# A nanobody against a dehydratase medium subunit

The target, a dehydratase medium subunit from Actinomycetes, or possibly one domain of it: MHDRRADRARRGRPTIVVRYDLDQSDPRLVREIHAGMEEEGVPFRTEPAHGDHSHGDHRGNNDHGGEAAALAYAAAQASALDVGVGVDAHGTVCVHHAKLPPAAPVLTGPASAARVLGHNAARIVVGLPLRPLPAP

The starting binder, a nanobody (VHH): QVQLQESGGGLVQPGGSLRLSCAASGSIFYLSVMGWYRQVPGKERELVATINIDNQTNFADSARGRFTISRGNAKNTVYLQMNNLKPEDTAVYYCWSFTVLRHIKETWGQGTQVTVSS

## The site

The nanobody started out mainly against the target's His97 to Thr108 stretch, which runs from a strand through a loop into another strand. Its CDR2 loop lay along the target's Ala103 to Thr108 and reached Leu133, while CDR3 met the target's His97, Lys99, Leu100, Pro101, Val106 and Gly127.

Every structure and binding effect described here was computed, not measured. Each variant made one change to the binder's current lead, the best design up to that point. Residues are numbered sequentially along each chain, without an antibody numbering scheme.

## CDR2 along the target's loop and strand

Relative to the starting design, Thr50 to Asn made the nanobody a poorer predicted binder. Both side chains rested against the target's Ala104, so the contacts alone did not explain the drop. Threonine's compact, branched shape may have suited alanine's methyl group better than a polar amide did.

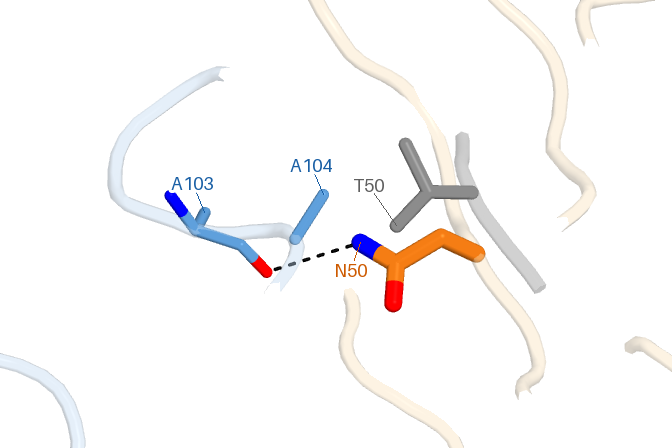
Binder Thr50 to Asn beside target Ala103 and Ala104, with the old side chain in gray, the new one in orange and target residues in blue. Throughout, dashed lines are the polar contacts of just the one model drawn; only those that persist from model to model count as bonds in the text.

Thr50 to Leu also produced looser predicted binding than the current lead. Where threonine had touched the target's Ala104, the leucine variant could not be placed reliably, so its contacts were unknown. Extra hydrophobicity was apparently not enough, and size or shape may have mattered more.

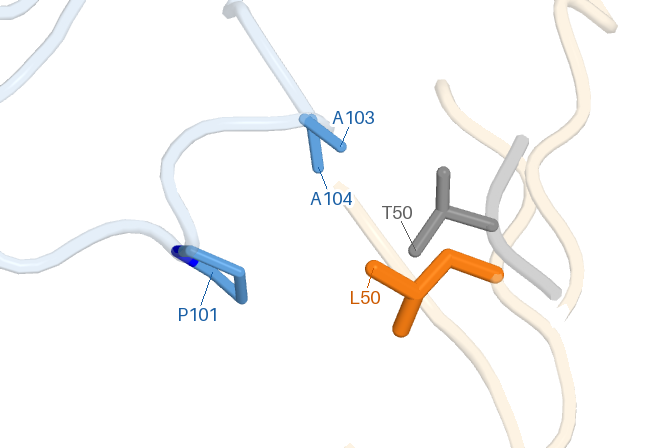
Binder Thr50 to Leu, with target Pro101, Ala103 and Ala104.

Asp54 to Asn gave what was probably a better binder in the prediction, and it became the current lead. This CDR2 residue kept its contacts with the target's Leu107 and Leu133 and added a hydrogen bond to the backbone of Thr108. Asparagine is about the size of aspartate, but it is neutral and can donate hydrogen bonds. Both properties plausibly helped between leucines and a strand backbone.

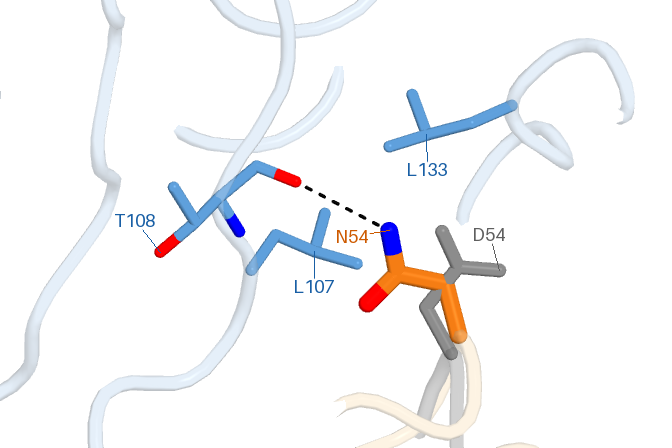
Binder Asp54 to Asn among target Leu107, Thr108 and Leu133.

For the binder carrying Asn58 to Met, predicted association was on par with the current lead. In that lead, Asn58 touched the target's Ala103 and hydrogen-bonded to its backbone. Methionine kept the contact without the bond, which suggested that the bond contributed little. The change was not kept.

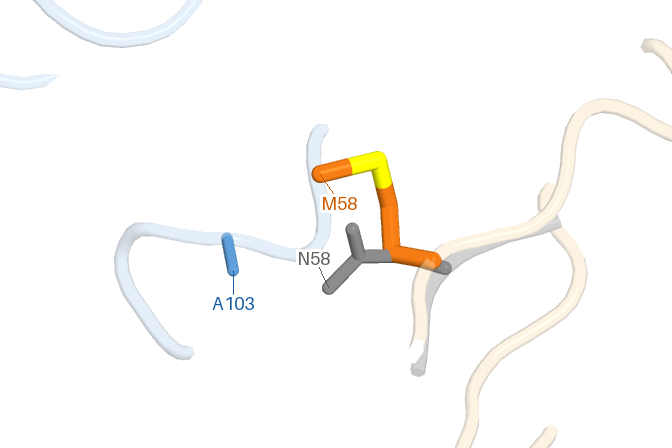
Binder Asn58 to Met next to target Ala103.

## Around the target's Leu100, Ala104 and Gly127

With Phe98 to Leu, the binder was expected to bind much less tightly. In CDR3, phenylalanine had spanned the target's His97, Lys99 and Leu100, whereas leucine reached only Leu100. A broad, flat ring can lie against both a histidine and the hydrocarbon part of a lysine, and the smaller side chain probably left that surface uncovered.

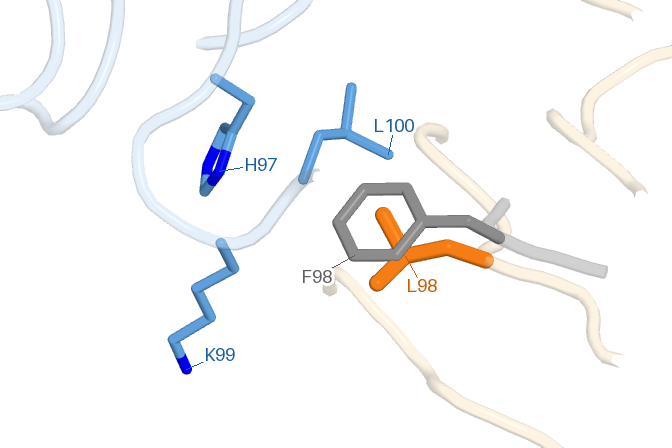
Binder Phe98 to Leu against target His97, Lys99 and Leu100.

With Thr50 to Asp, the binder ranked far below the current lead in predicted binding. As with leucine, no dependable arrangement on the target emerged. Putting a charge where threonine had met the target's nonpolar Ala104 may have been costly, since a carboxylate gives up water reluctantly. Threonine stayed, having outperformed an amide, a larger hydrophobe and an acid.

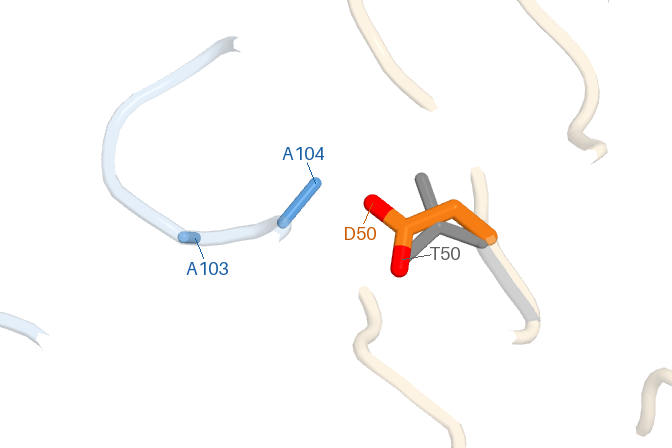
Binder Thr50 to Asp, laid onto the earlier design's pose, with target Ala103 and Ala104.

Arg102 to Pro made the nanobody a better predicted binder and was carried forward. Both residues only grazed the target's Gly127, and the differences appeared elsewhere. The binder's Leu101 gained contacts with the target's Leu128 and Leu130, while its Gln56 lost a hydrogen bond to the backbone of target Thr108. Proline restricts backbone motion, so it may have held CDR3 in a shape that presented its neighbor more effectively.

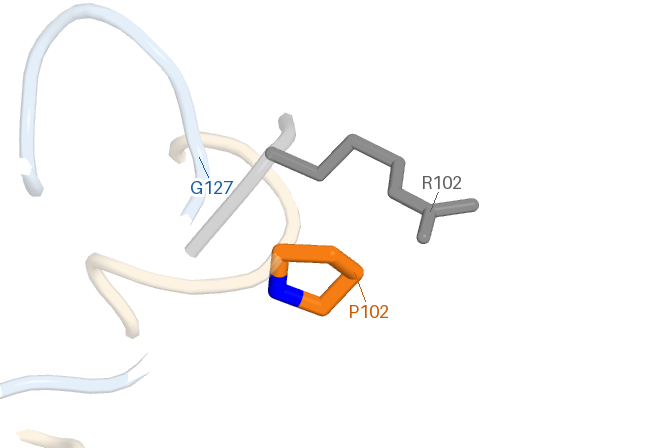
Binder Arg102 to Pro near target Gly127.

Compared with this new lead, Phe98 to Trp produced looser predicted binding. Tryptophan kept the target's His97 and Leu100 but traded Lys99 for Val106. Meanwhile, the binder's Val100 lost target Val106, and its Leu101 lost target Leu130. The larger ring seemed to crowd the rest of CDR3, although the penalty was smaller than with leucine.

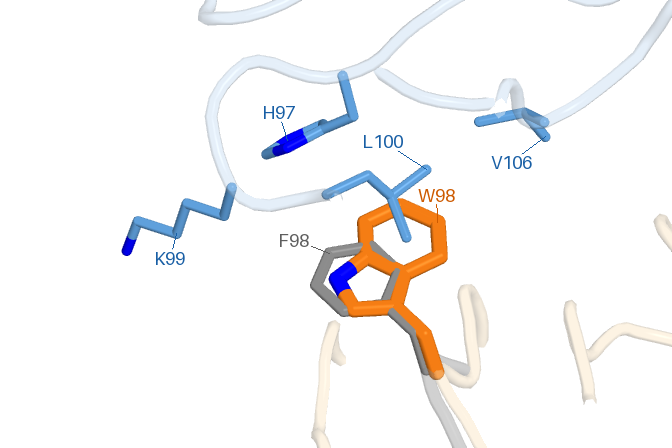
Binder Phe98 to Trp, with target His97, Lys99, Leu100 and Val106.

## CDR1 and CDR2 near the target's Leu130 and Ala103

Leu31 to Gln, in CDR1, was probably a neutral change for predicted binding and was not adopted. Leucine had made no consistent contact, whereas glutamine touched the target's Leu130 and hydrogen-bonded to its backbone. The binder's Gln56 also regained its bond to target Thr108. However, binder Ile53 lost target Leu130 and binder Val100 lost target Val106, so the gains and losses may have cancelled.

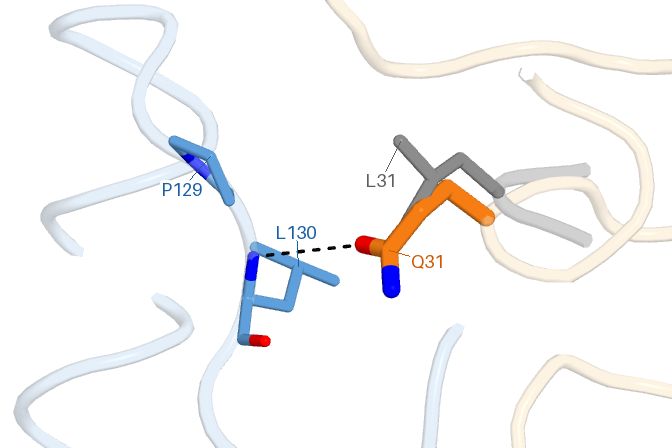
Binder Leu31 to Gln beside target Pro129 and Leu130.

For the binder carrying Ile53 to Val, computed association matched the current lead, and isoleucine stayed. Both residues formed a backbone-to-backbone hydrogen bond with the target's Val106 and sat against Val106 and Leu107. The shorter valine no longer reached the target's Leu130, but binder Leu31 picked up that contact, and binder Asn52 gained a hydrogen bond to target Thr108. Either branched hydrophobe appeared to suit this strand.

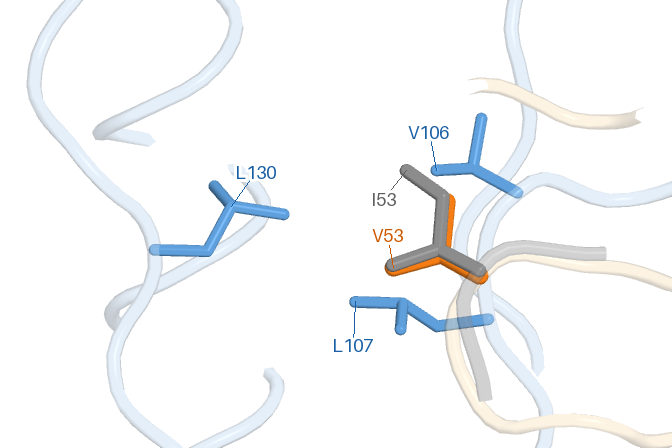
Binder Ile53 to Val against target Val106, Leu107 and Leu130.

With Asn58 to Thr, the binder was expected to bind about as tightly as before, and the lead was unchanged. Asparagine had rested on the target's Ala103, which threonine only brushed. Together with the methionine result, this suggested that position 58 was a tolerant one.

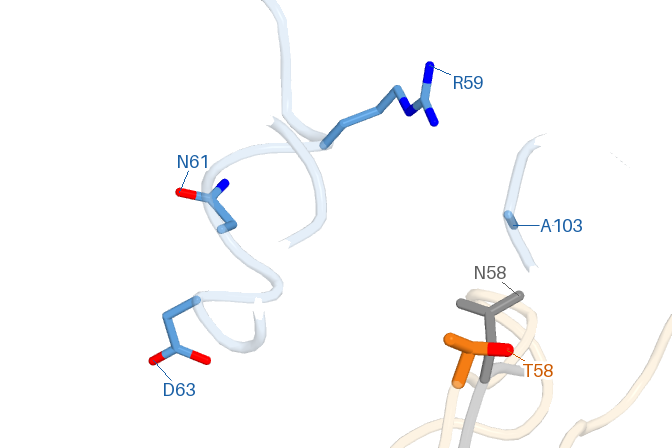
Binder Asn58 to Thr, with target Arg59, Asn61, Asp63 and Ala103.

## CDR3 against the target's loops

With Leu101 to Tyr, the binder ranked above the current lead in predicted binding and replaced it. Leucine had touched the target's Gly127, Leu128, Pro129 and Leu130. Tyrosine kept all but Leu130, which the binder's Leu31 and Val100 now contacted and its Ile53 no longer did. The benefit may have come from this rearranged packing, or from a partly polar side chain suiting a loop with accessible backbone.

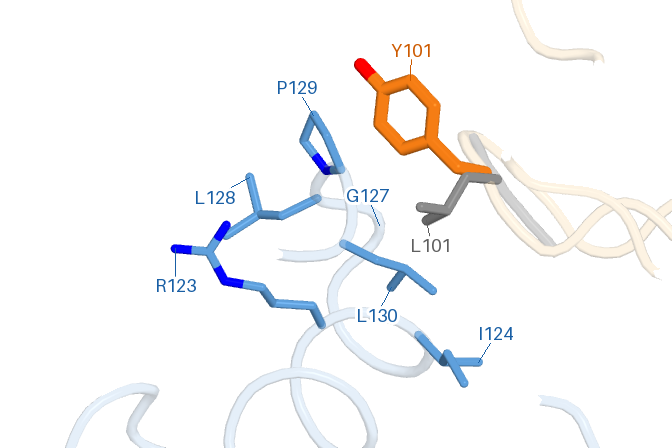
Binder Leu101 to Tyr along target Gly127, Leu128, Pro129 and Leu130, with Arg123 and Ile124 also drawn.

Relative to that lead, Tyr101 to Thr made an equivalent predicted binder, so tyrosine was retained. Threonine hydrogen-bonded to the backbone of the target's Gly127 and Leu128, touched both, and exchanged Pro129 for Leu130. The binder's Val100 lost its own contact with target Leu130. A ring was therefore not required here, and a small side chain bonding to the backbone seemed to serve equally well.

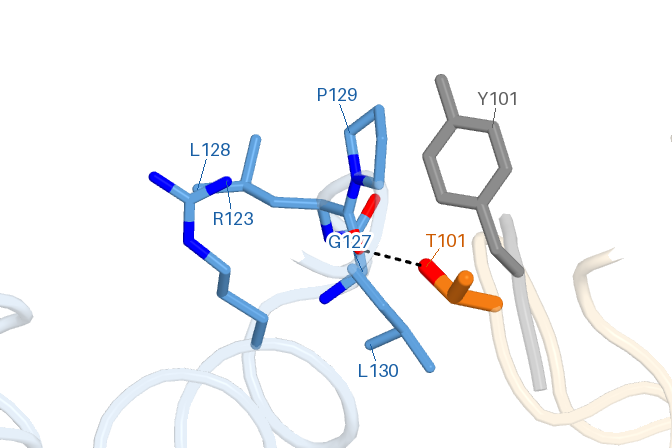
Binder Tyr101 to Thr, with target Arg123, Gly127, Leu128, Pro129 and Leu130.

Phe98 to His produced much looser predicted binding than the current lead. Histidine kept only the target's Leu100, losing His97 and Lys99, and the nanobody shifted on the target. Binder Ile53 lost its backbone bond to target Val106, and binder Leu31 lost target Leu130. New hydrogen bonds from binder Asn52 and Asn54, to the backbone of target Val106 and Leu133 respectively, did not compensate. A smaller, polar ring apparently could not anchor CDR3 as phenylalanine had.

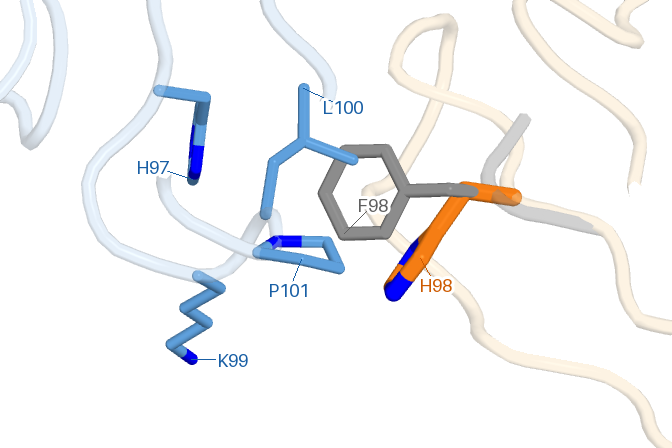
Binder Phe98 to His, with target His97, Lys99, Leu100 and Pro101.

## Beside the target's strands

Asn52 to Leu gave what was probably a worse binder in the prediction. In CDR2, asparagine had lain against the target's Val106, whereas leucine met Ala104, Pro105 and Leu107 instead. Binder Gln56 also gained a hydrogen bond to target Thr108. Touching more residues did not help, perhaps because a compact polar group fitted better beside the strand's backbone.

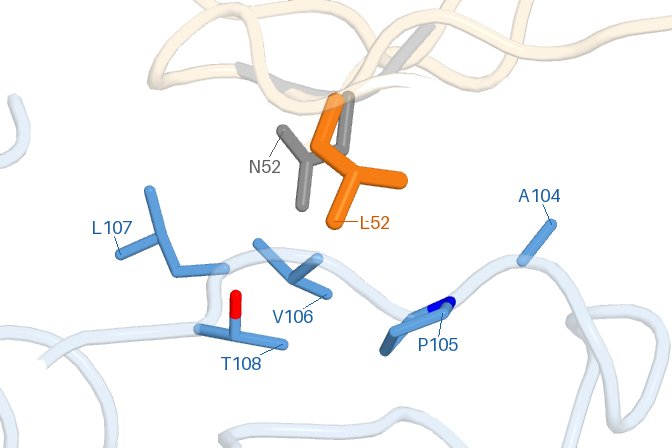
Binder Asn52 to Leu along the target stretch from Ala104 to Thr108.

For the binder carrying Ile104 to Tyr, predicted association was strongly disfavored relative to the current lead. This CDR3 isoleucine had sat against the target's His97, but tyrosine touched Lys99 instead. The long, rigid side chain may not have fitted the space next to His97. That contact had also been lost in the most damaging changes at binder position 98, hinting that covering His97 mattered.

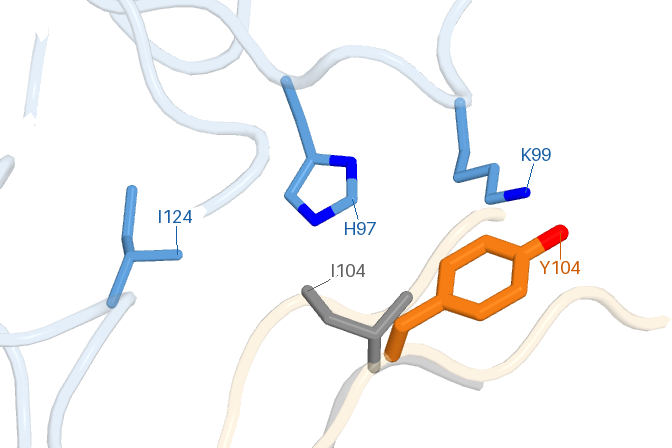
Binder Ile104 to Tyr, with target His97, Lys99 and Ile124.

With Ile53 to Tyr, the binder was expected to bind less tightly. Tyrosine preserved the backbone hydrogen bond to the target's Val106 and the contact with Leu107, but it no longer nestled against Val106, and neither did binder Val100. Since valine had been tolerated, the position seemed to prefer a compact, branched side chain to a bulky ring.

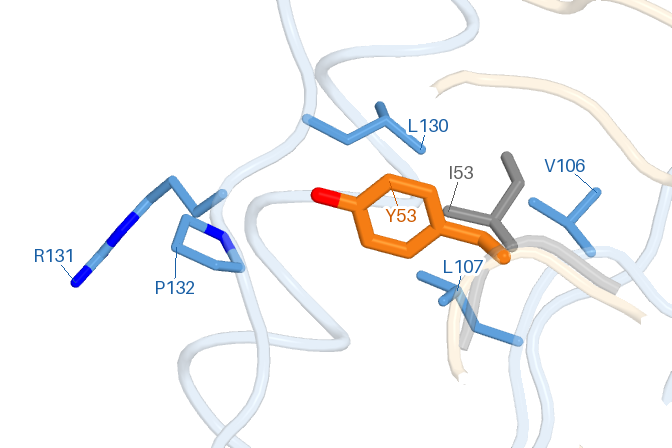
Binder Ile53 to Tyr, with target Val106, Leu107, Leu130, Arg131 and Pro132.

## The whole complex

The best design overall carried Asp54 to Asn, Arg102 to Pro and Leu101 to Tyr. It was predicted to bind far better than the starting nanobody, and its interface was modelled with confidence.

Its sequence: QVQLQESGGGLVQPGGSLRLSCAASGSIFYLSVMGWYRQVPGKERELVATININNQTNFADSARGRFTISRGNAKNTVYLQMNNLKPEDTAVYYCWSFTVYPHIKETWGQGTQVTVSS

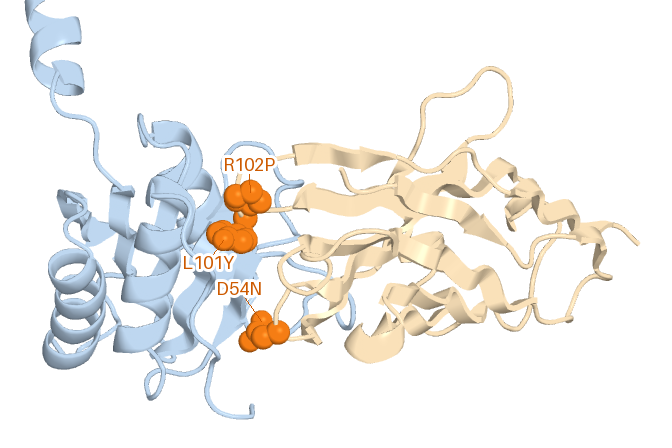
The final complex, with the target in pale blue, the binder in pale orange and the side chains that differ from the start as orange spheres.

## What this target wants from a binder

The predictions favored close coverage of the target's His97, Lys99 and Leu100, with phenylalanine at binder position 98 and isoleucine at 104. The binder's Val33, Leu47 and Trp96 also covered target Leu100 and Pro101, though they were never varied.

Along the target's Ala104 to Thr108, the predictions favored compact binder side chains: threonine at 50, asparagine at 52, isoleucine or valine at 53, and neutral asparagine at 54. At the target's Gly127 to Leu130 loop, they favored tyrosine or threonine at binder position 101, followed by proline at 102. Binder positions 31 and 58 tolerated the alternatives tried.

The choices to avoid, by these predictions, were aspartate at binder positions 50 and 54, asparagine or leucine at 50, leucine at 52, tyrosine at 53 or 104, and leucine, histidine or tryptophan at 98. An added hydrogen bond or contact did not reliably improve predicted binding, particularly when existing packing was lost along the way.